The target is pyridoxamine 5'-phosphate oxidase from Nocardioides, possibly a single domain of it.

Target sequence: MSIPVDVADLEQALADFGAGYLMTIGSGGRVKVVTVEPTVSDGVVVVSGPGKGTIANLAGNANVTLVFPPVLPKGFTLLVDGTAEAAGEDVRIAPSGAVLHRPAMHADGPPPPSSAGEQTDSCGNDCAPVTSTA

Starting nanobody, numbered sequentially along the chain: QVQLQESGGGLVQPGGSLRLSCAASGSISSIFFMGWYRQAPGKQRELVAAIFRGGWRYYADSVKGRFTISRDNAKNTVYLQMNSLKPEDTAVYYCTAFDLSSGDEYWGQGTQVTVSS

Here is the predicted structure of the unmutated complex.
Amino acid sequence: MSIPVDVADLEQALADFGAGYLMTIGSGGRVKVVTVEPTVSDGVVVVSGPGKGTIANLAGNANVTLVFPPVLPKGFTLLVDGTAEAAGEDVRIAPSGAVLHRPAMHADGPPPPSSAGEQTDSCGNDCAPVTSTA
Amino acid sequence: QVQLQESGGGLVQPGGSLRLSCAASGSISSIFFMGWYRQAPGKQRELVAAIFRGGWRYYADSVKGRFTISRDNAKNTVYLQMNSLKPEDTAVYYCTAFDLSSGDEYWGQGTQVTVSS
């Protein structure tokens, strides 16, 4: 399940998330991932001090992705694509697209009827719960 | 157990308005989002609008500028104001809620909206 996020709404959407991961691509094609707590200022995502390796990657490839994991196990991941530039020890990212994503066992179908009066906390409307029938 | 009850559907002429309500009952402590899907006969369900805990509102392009979602947190109720209705808005409208405390997604029974001249 994917819900597009207008980049103009990114600051507001980000309010429901914690720390994330900044992904950059090195000269050999290897992805480098670092934990970040970015802020949004005038439509620009600002990452303070992500490290020299991350900044060095931008010289070869300015395309980056931010991943904000769900706050709870069955929640949404916020994915942000953009282009980045170094600003001293910081990184400034111009976002180009964003989406809320959640794995779906069944895309866009009607929910199954509730049966034994229990629904597991771990799945959407198309999962078989571990504890559902007891 | 949480239940969602939709209301406010019905028959309306093109250009008319309807307001849908979705009231949550039971043990909902913290909602990540509430939203509205619709399903026309023979079509897949599509997300129409959603309101998130942080206040962000999503609208499908087909309804942007015509539909407005809002929430009354004291009543655990979400509203969909549907203006300038078109025949292509004819569908069953389903309320959904995602509760952060339980990690569960809840669905209503659906309410029929028919836009016909």

All structures and effects on binding here are computed, not measured.

Problem: Does predicted binding survive G to L at position 54 and Y to F at position 58, both in the binder's CDR2?

Solution: Yes, and it is predicted to improve. Binder F58 rests against target I3 and P4 as the tyrosine did, so these nonpolar partners seem not to need the hydroxyl. Binder L54 gives up glycine's backbone hydrogen bond to target D16 and only grazes Q12 and A15. The contacts do not explain the gain, but both replacements enter the running best.

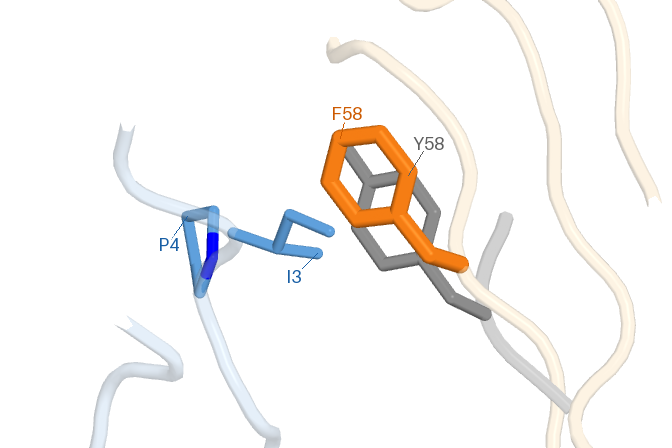
Y to F at position 58 beside target I3 and P4, with the old side chain gray, the new one orange and target residues blue. Only one of the repeated predictions is pictured each time, with dashes for its possible hydrogen bonds; the text counts only contacts that most of the models share.

Problem: Compared with the running best, do F to S at position 52 and G to S at position 55 improve predicted binding?

Solution: No, predicted binding declines sharply, and no reliable complex emerges. In CDR2, F52 lies against target I3 and L100, while G55 skims target Q12. Serine probably cannot fill the ring's hydrophobic space, though either replacement could be responsible.

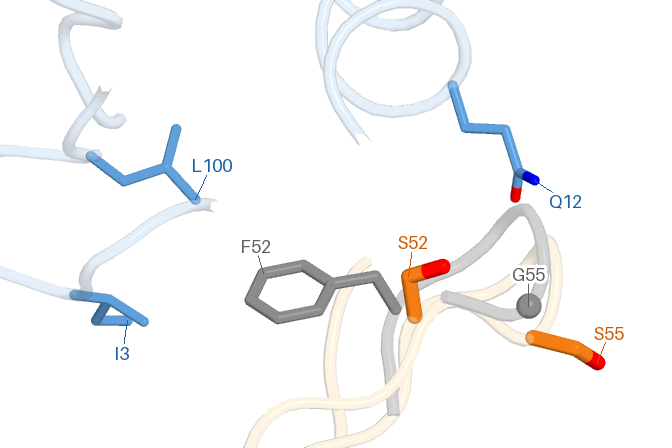
F to S at position 52 and G to S at position 55, laid onto the earlier pose near target I3, Q12 and L100.

Problem: What binding outcome is expected from L to P at position 54 and L to I at position 100?

Solution: Binding is likely much impaired, with no dependable pose. Both leucines make only light contact: binder L54 with target Q12 and A15, and binder L100, in CDR3, with target D16 and L72. Proline and the beta-branched isoleucine may restrict the loops' shapes.

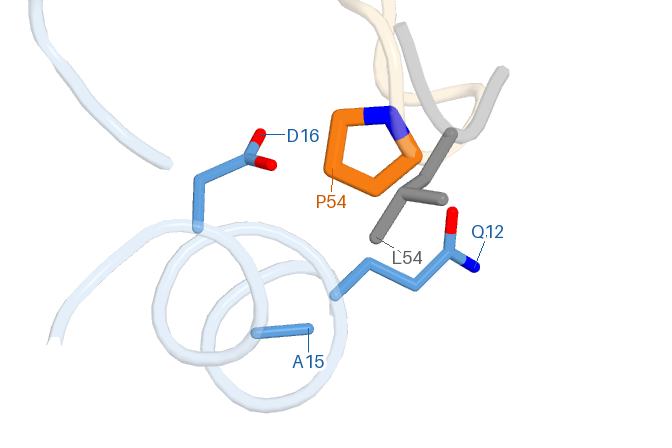
L to P at position 54, laid onto the earlier pose near target Q12, A15 and D16.

Problem: How does L to G at position 100 affect predicted affinity?

Solution: Predicted affinity increases. The leucine only brushes target D16 and L72, whereas the glycine's backbone hydrogen-bonds to the backbone of target K74 and G75. Removing the side chain probably lets CDR3 settle against this loop. Binder L54 also gains contact with target D16, although binder E105 loses its salt bridge to target R102. G100 joins the running best.

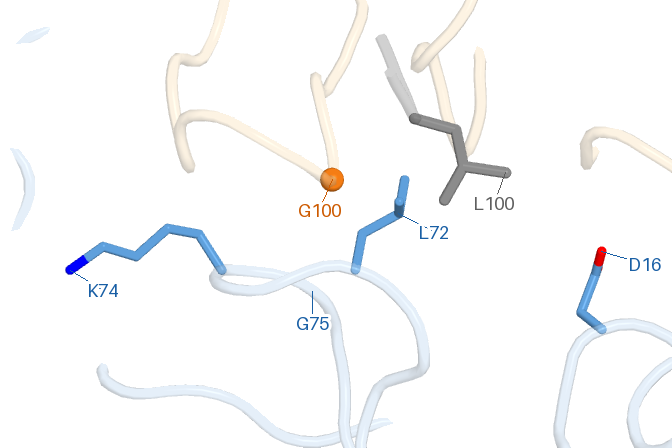
L to G at position 100 with target D16, L72, K74 and G75.

Problem: Are F to N at position 32 and F to S at position 98 together predicted to be enhancing, neutral or detrimental?

Solution: Strongly detrimental, and the prediction finds no convincing pose. F32, in CDR1, contacts target D16, F17, F76 and L100, while F98, in CDR3, meets target F76 and R102. Two small polar residues probably leave target F76 poorly covered.

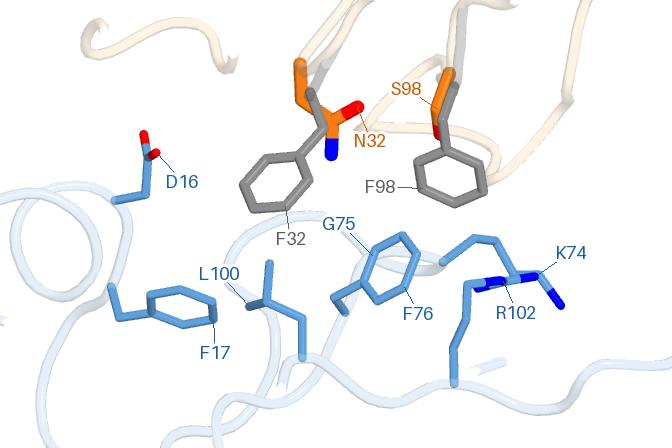
F to N at position 32 and F to S at position 98, laid onto the earlier pose near target F17, F76 and R102.

Problem: Is predicted binding enhanced by F to Y at position 32 and F to L at position 52?

Solution: No, it is predicted to diminish. Binder Y32 keeps only target F76 from the phenylalanine's partners, and binder L52 keeps target L100 but loses I3. Binder R53 also loses its salt bridge to target D16. New contacts, from binder F33 to target M1 and binder F98 to target K74, apparently do not compensate.

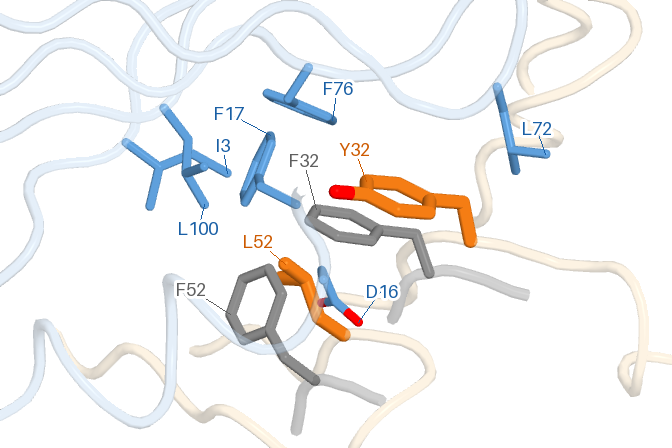
F to Y at position 32 and F to L at position 52 with target I3, F17, F76 and L100.

Problem: Does predicted binding survive F to Y at position 98 and S to F at position 101 intact?

Solution: No, it is predicted to weaken. Binder Y98 retains target F76 and R102 and reaches K74, hydrogen-bonding to its backbone. Binder F101 leans on target P73, which the serine only skims. The salt bridge from binder E105 to target R102 returns, but binder F32 loses target F17. These mostly added contacts do not explain the decline.

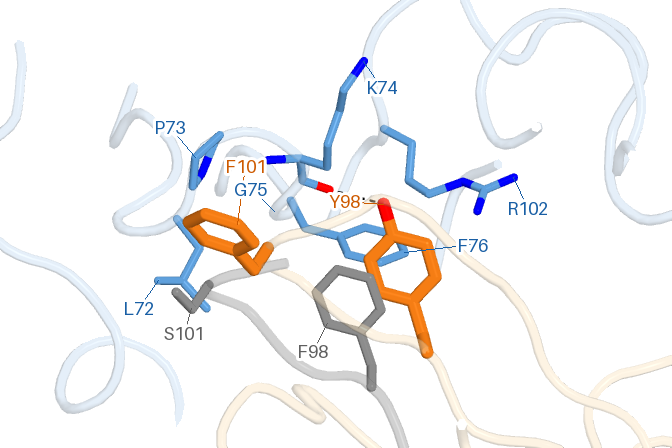
F to Y at position 98 and S to F at position 101 with target P73, K74, F76 and R102.

Problem: Against the running best, do F to Y at position 32 and E to R at position 105 improve predicted binding?

Solution: No, predicted binding falls steeply, leaving no trustworthy pose. The tyrosine brings a hydroxyl to the largely hydrophobic patch around target F17 and F76. Binder E105, in CDR3, grazes target M1 and D108, and arginine there might be repelled by the nearby target R102. Either could contribute.

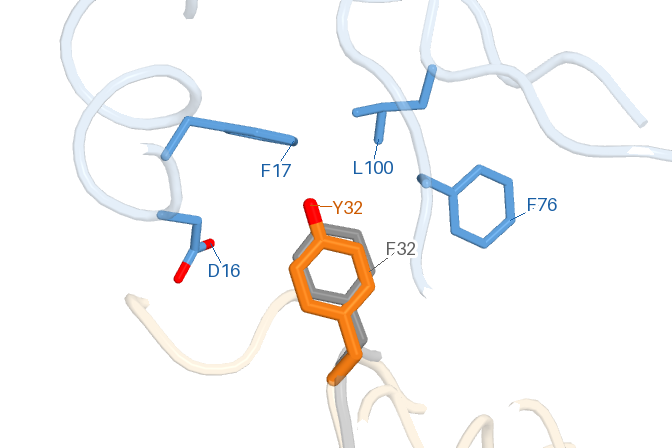
F to Y at position 32, laid onto the earlier pose near target D16, F17, F76 and L100.

Problem: What binding outcome is expected from F to Y at position 98 alone?

Solution: Binding is likely impaired. The ring still meets target F76 and R102, the residue hydrogen-bonds to the backbone of target K74, and binder E105 regains its salt bridge. The contacts do not account for the loss, though stripping water from the hydroxyl may cost more than the new bond repays.

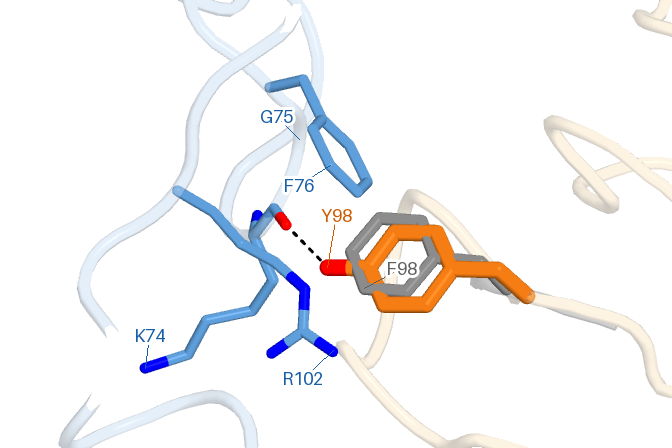
F to Y at position 98 with target K74, G75, F76 and R102.

Problem: What does F to L at position 58 do to predicted affinity?

Solution: Predicted affinity decreases. The leucine keeps target I3 but trades P4 for V5. Binder F52 loses target I3, while binder F98 gains target G75. A flat ring, which can stack on proline, seems to suit this strand better.

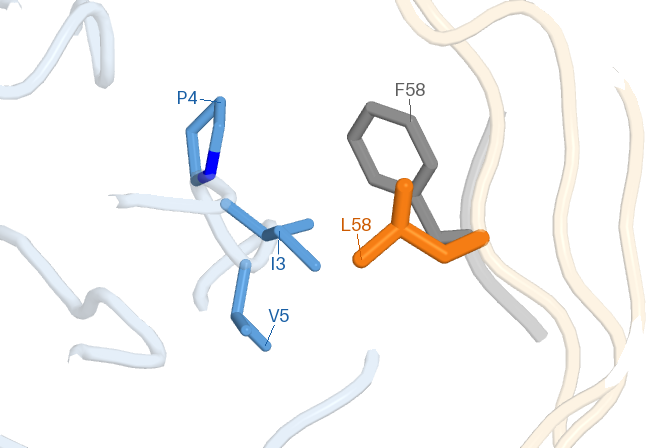
F to L at position 58 with target I3, P4 and V5.

Problem: Is R to V at position 53 predicted to be enhancing, neutral or detrimental?

Solution: Detrimental, by prediction. This CDR2 arginine forms a salt bridge with target D16, which the short, uncharged valine scarcely reaches. Binder F52 also loses target I3. The missing charge pair is a plausible cause.

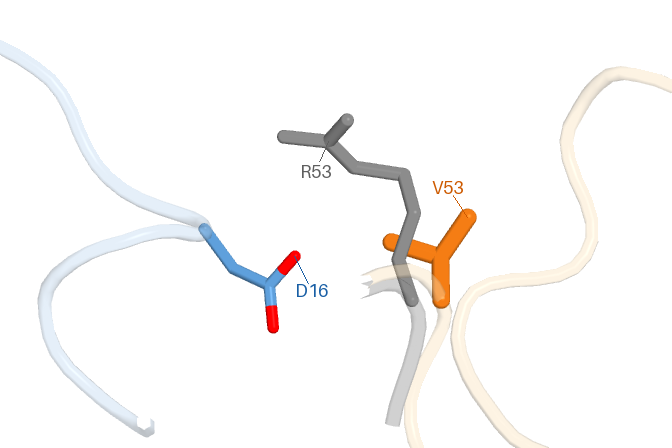
R to V at position 53 with target D16.

Problem: Is predicted binding enhanced by L to G at position 54 and E to D at position 105?

Solution: Yes, it is predicted to be enhanced. Restoring binder G54 exchanges leucine's packing against target A15 and D16 for a backbone hydrogen bond to D16. Binder D105 forms a salt bridge with target R102, which the longer glutamate lacks in the running best. Binder W56 gains a hydrogen bond to target D9 and binder F98 reaches target G75, although binder R53 loses its salt bridge. Both replacements are carried forward and share the credit.

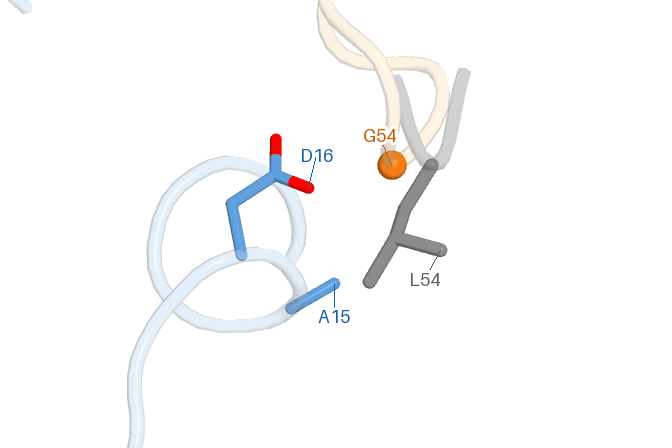
L to G at position 54 with target A15 and D16.

Problem: Does predicted binding survive R to L at position 53 and G to Y at position 54 intact?

Solution: No, it is predicted to weaken greatly. Binder Y54 keeps the backbone hydrogen bond and adds packing against target A15 and D16. Binder L53 only brushes target D16, much as the arginine now does. The contacts leave the drop unexplained, though losing positive charge near D16 may matter.

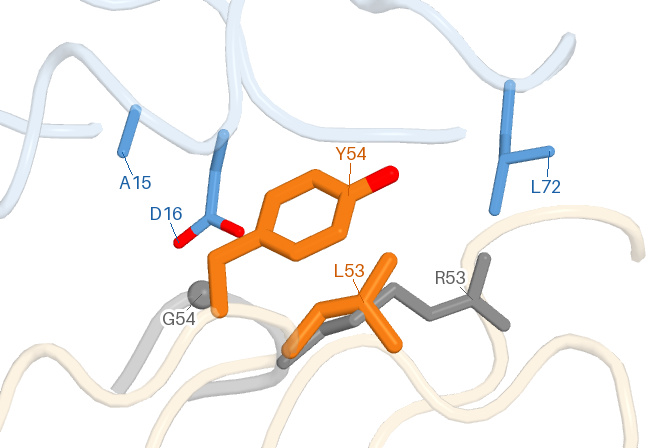
R to L at position 53 and G to Y at position 54 with target A15, D16 and L72.

Problem: Compared with the running best, do F to L at position 33 and S to D at position 101 improve predicted binding?

Solution: No, predicted binding declines sharply. In CDR1, F33 spans target I3 and F76, but leucine reaches only F76. Binder D101, like the serine, just skims target L72, P73 and K74. Binder F32 loses target F17, and binder W56 loses its hydrogen bond to target D9. The smaller side chain at 33 may loosen the fit, but its effect is not isolated.

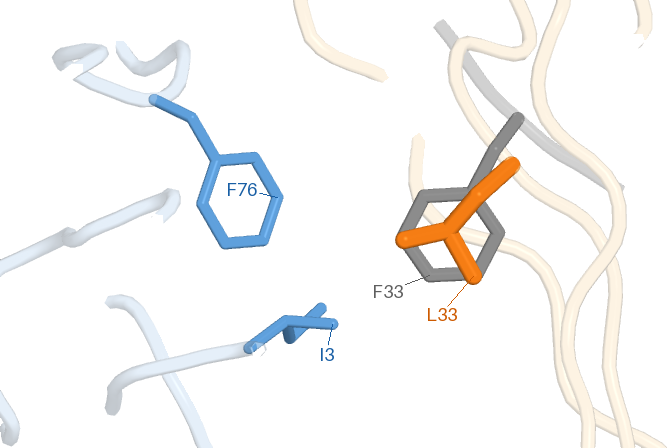
F to L at position 33 with target I3 and F76.

Problem: What binding outcome is expected from F to I at position 32 and S to D at position 101?

Solution: Binding is likely comparable, and the running best stands. Binder I32 holds target F76 but loses D16 and F17, while binder D101 remains peripheral. Binder W56 gains target I3, and binder F98 loses target G75. Position 32 apparently can do without a ring, and the tolerance of D101 here casts more suspicion on L33 in the previous candidate.

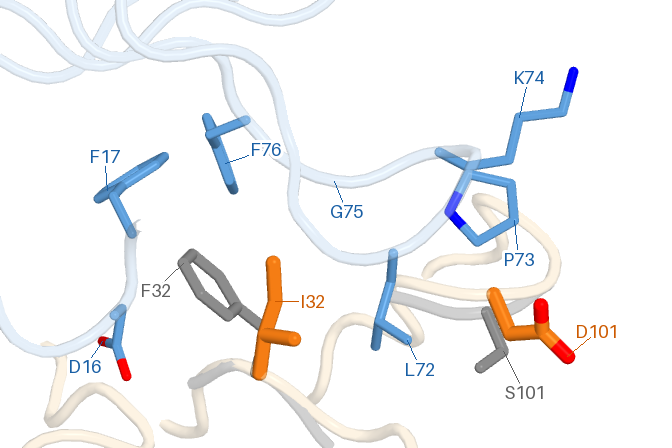
F to I at position 32 and S to D at position 101 with target D16, F17, K74 and F76.

Problem: How does S to D at position 102 affect predicted affinity?

Solution: Predicted affinity decreases. Both side chains at this CDR3 position make only glancing contact with target K74, and the aspartate forms no salt bridge despite the opposite charge. The contacts offer no clear cause.

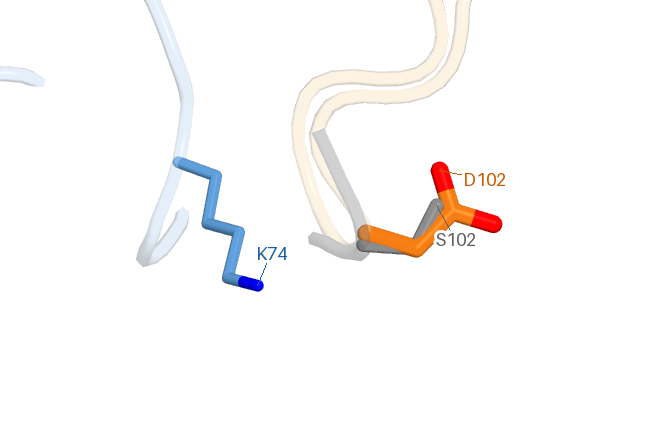
S to D at position 102 with target K74.

Problem: Are F to R at position 52 and S to F at position 101 together predicted to be enhancing, neutral or detrimental?

Solution: Strongly detrimental, with no credible pose predicted. Arginine puts a charge where binder F52 meets the hydrophobic target L100, and phenylalanine adds bulk beside target L72, P73 and K74. An earlier candidate keeps a pose with F101, so the arginine is the likelier cause.

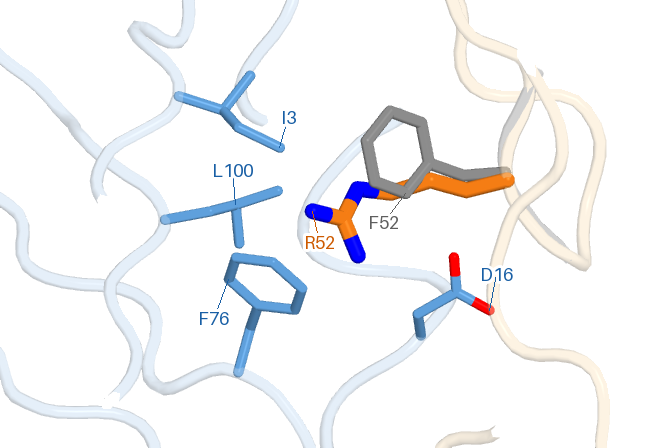
F to R at position 52, laid onto the earlier pose near target I3, D16, F76 and L100.

Problem: Is predicted binding enhanced by G to R at position 100?

Solution: No, it is predicted to diminish. The pose shifts, and binder R100 trades the backbone bonds with target K74 and G75 for a salt bridge to target D16. Binder R53 also pairs with D16, and binder F32 exchanges target F17 for target L100. Binder G54 and W56 lose their hydrogen bonds to target D16 and D9. The new charge pairs apparently cannot replace the close fit that glycine allows.

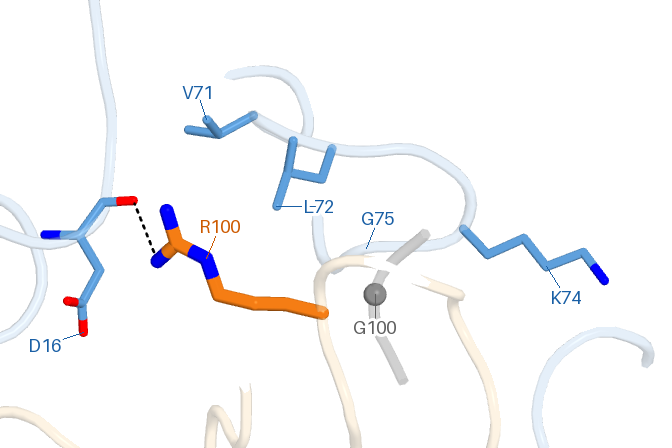
G to R at position 100 with target D16, L72, K74 and G75.

The best design overall carries Y to F at position 58, L to G at position 100 and E to D at position 105. It is predicted to bind far better than the start, with moderate confidence in the modelled interface.

Final sequence: QVQLQESGGGLVQPGGSLRLSCAASGSISSIFFMGWYRQAPGKQRELVAAIFRGGWRFYADSVKGRFTISRDNAKNTVYLQMNSLKPEDTAVYYCTAFDGSSGDDYWGQGTQVTVSS

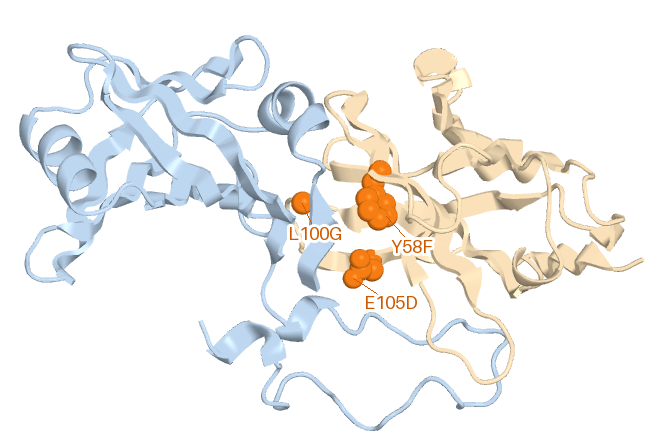
The final complex, with the target pale blue, the binder pale orange and the side chains that differ from the start as orange spheres.

The predictions favor a hydrophobic core on the binder: F32, F33 and F98 around target F76, F52 against target L100, and F58 on target I3 and P4. Position 32 also appears to accept isoleucine. Binder W56, never varied, lies along target V5, D9, Q12, A13 and L100, and framework residues R45, L47, Y94 and W107 add further contacts.

Around that core, the predictions favor glycine at binder position 100 for backbone pairing with target K74 and G75. They also favor keeping R53 near target D16 and, as a pair, G54 beside target D16 and D105 opposite target R102. They disfavor tyrosine at 98, leucine at 58, arginine at 100 and aspartate at 102. Candidates with polar or charged residues at 32 or 52, or leucine at 33 or 52, also fare poorly, though always alongside a second replacement. An extra hydrogen bond or salt bridge does not by itself ensure better predicted binding.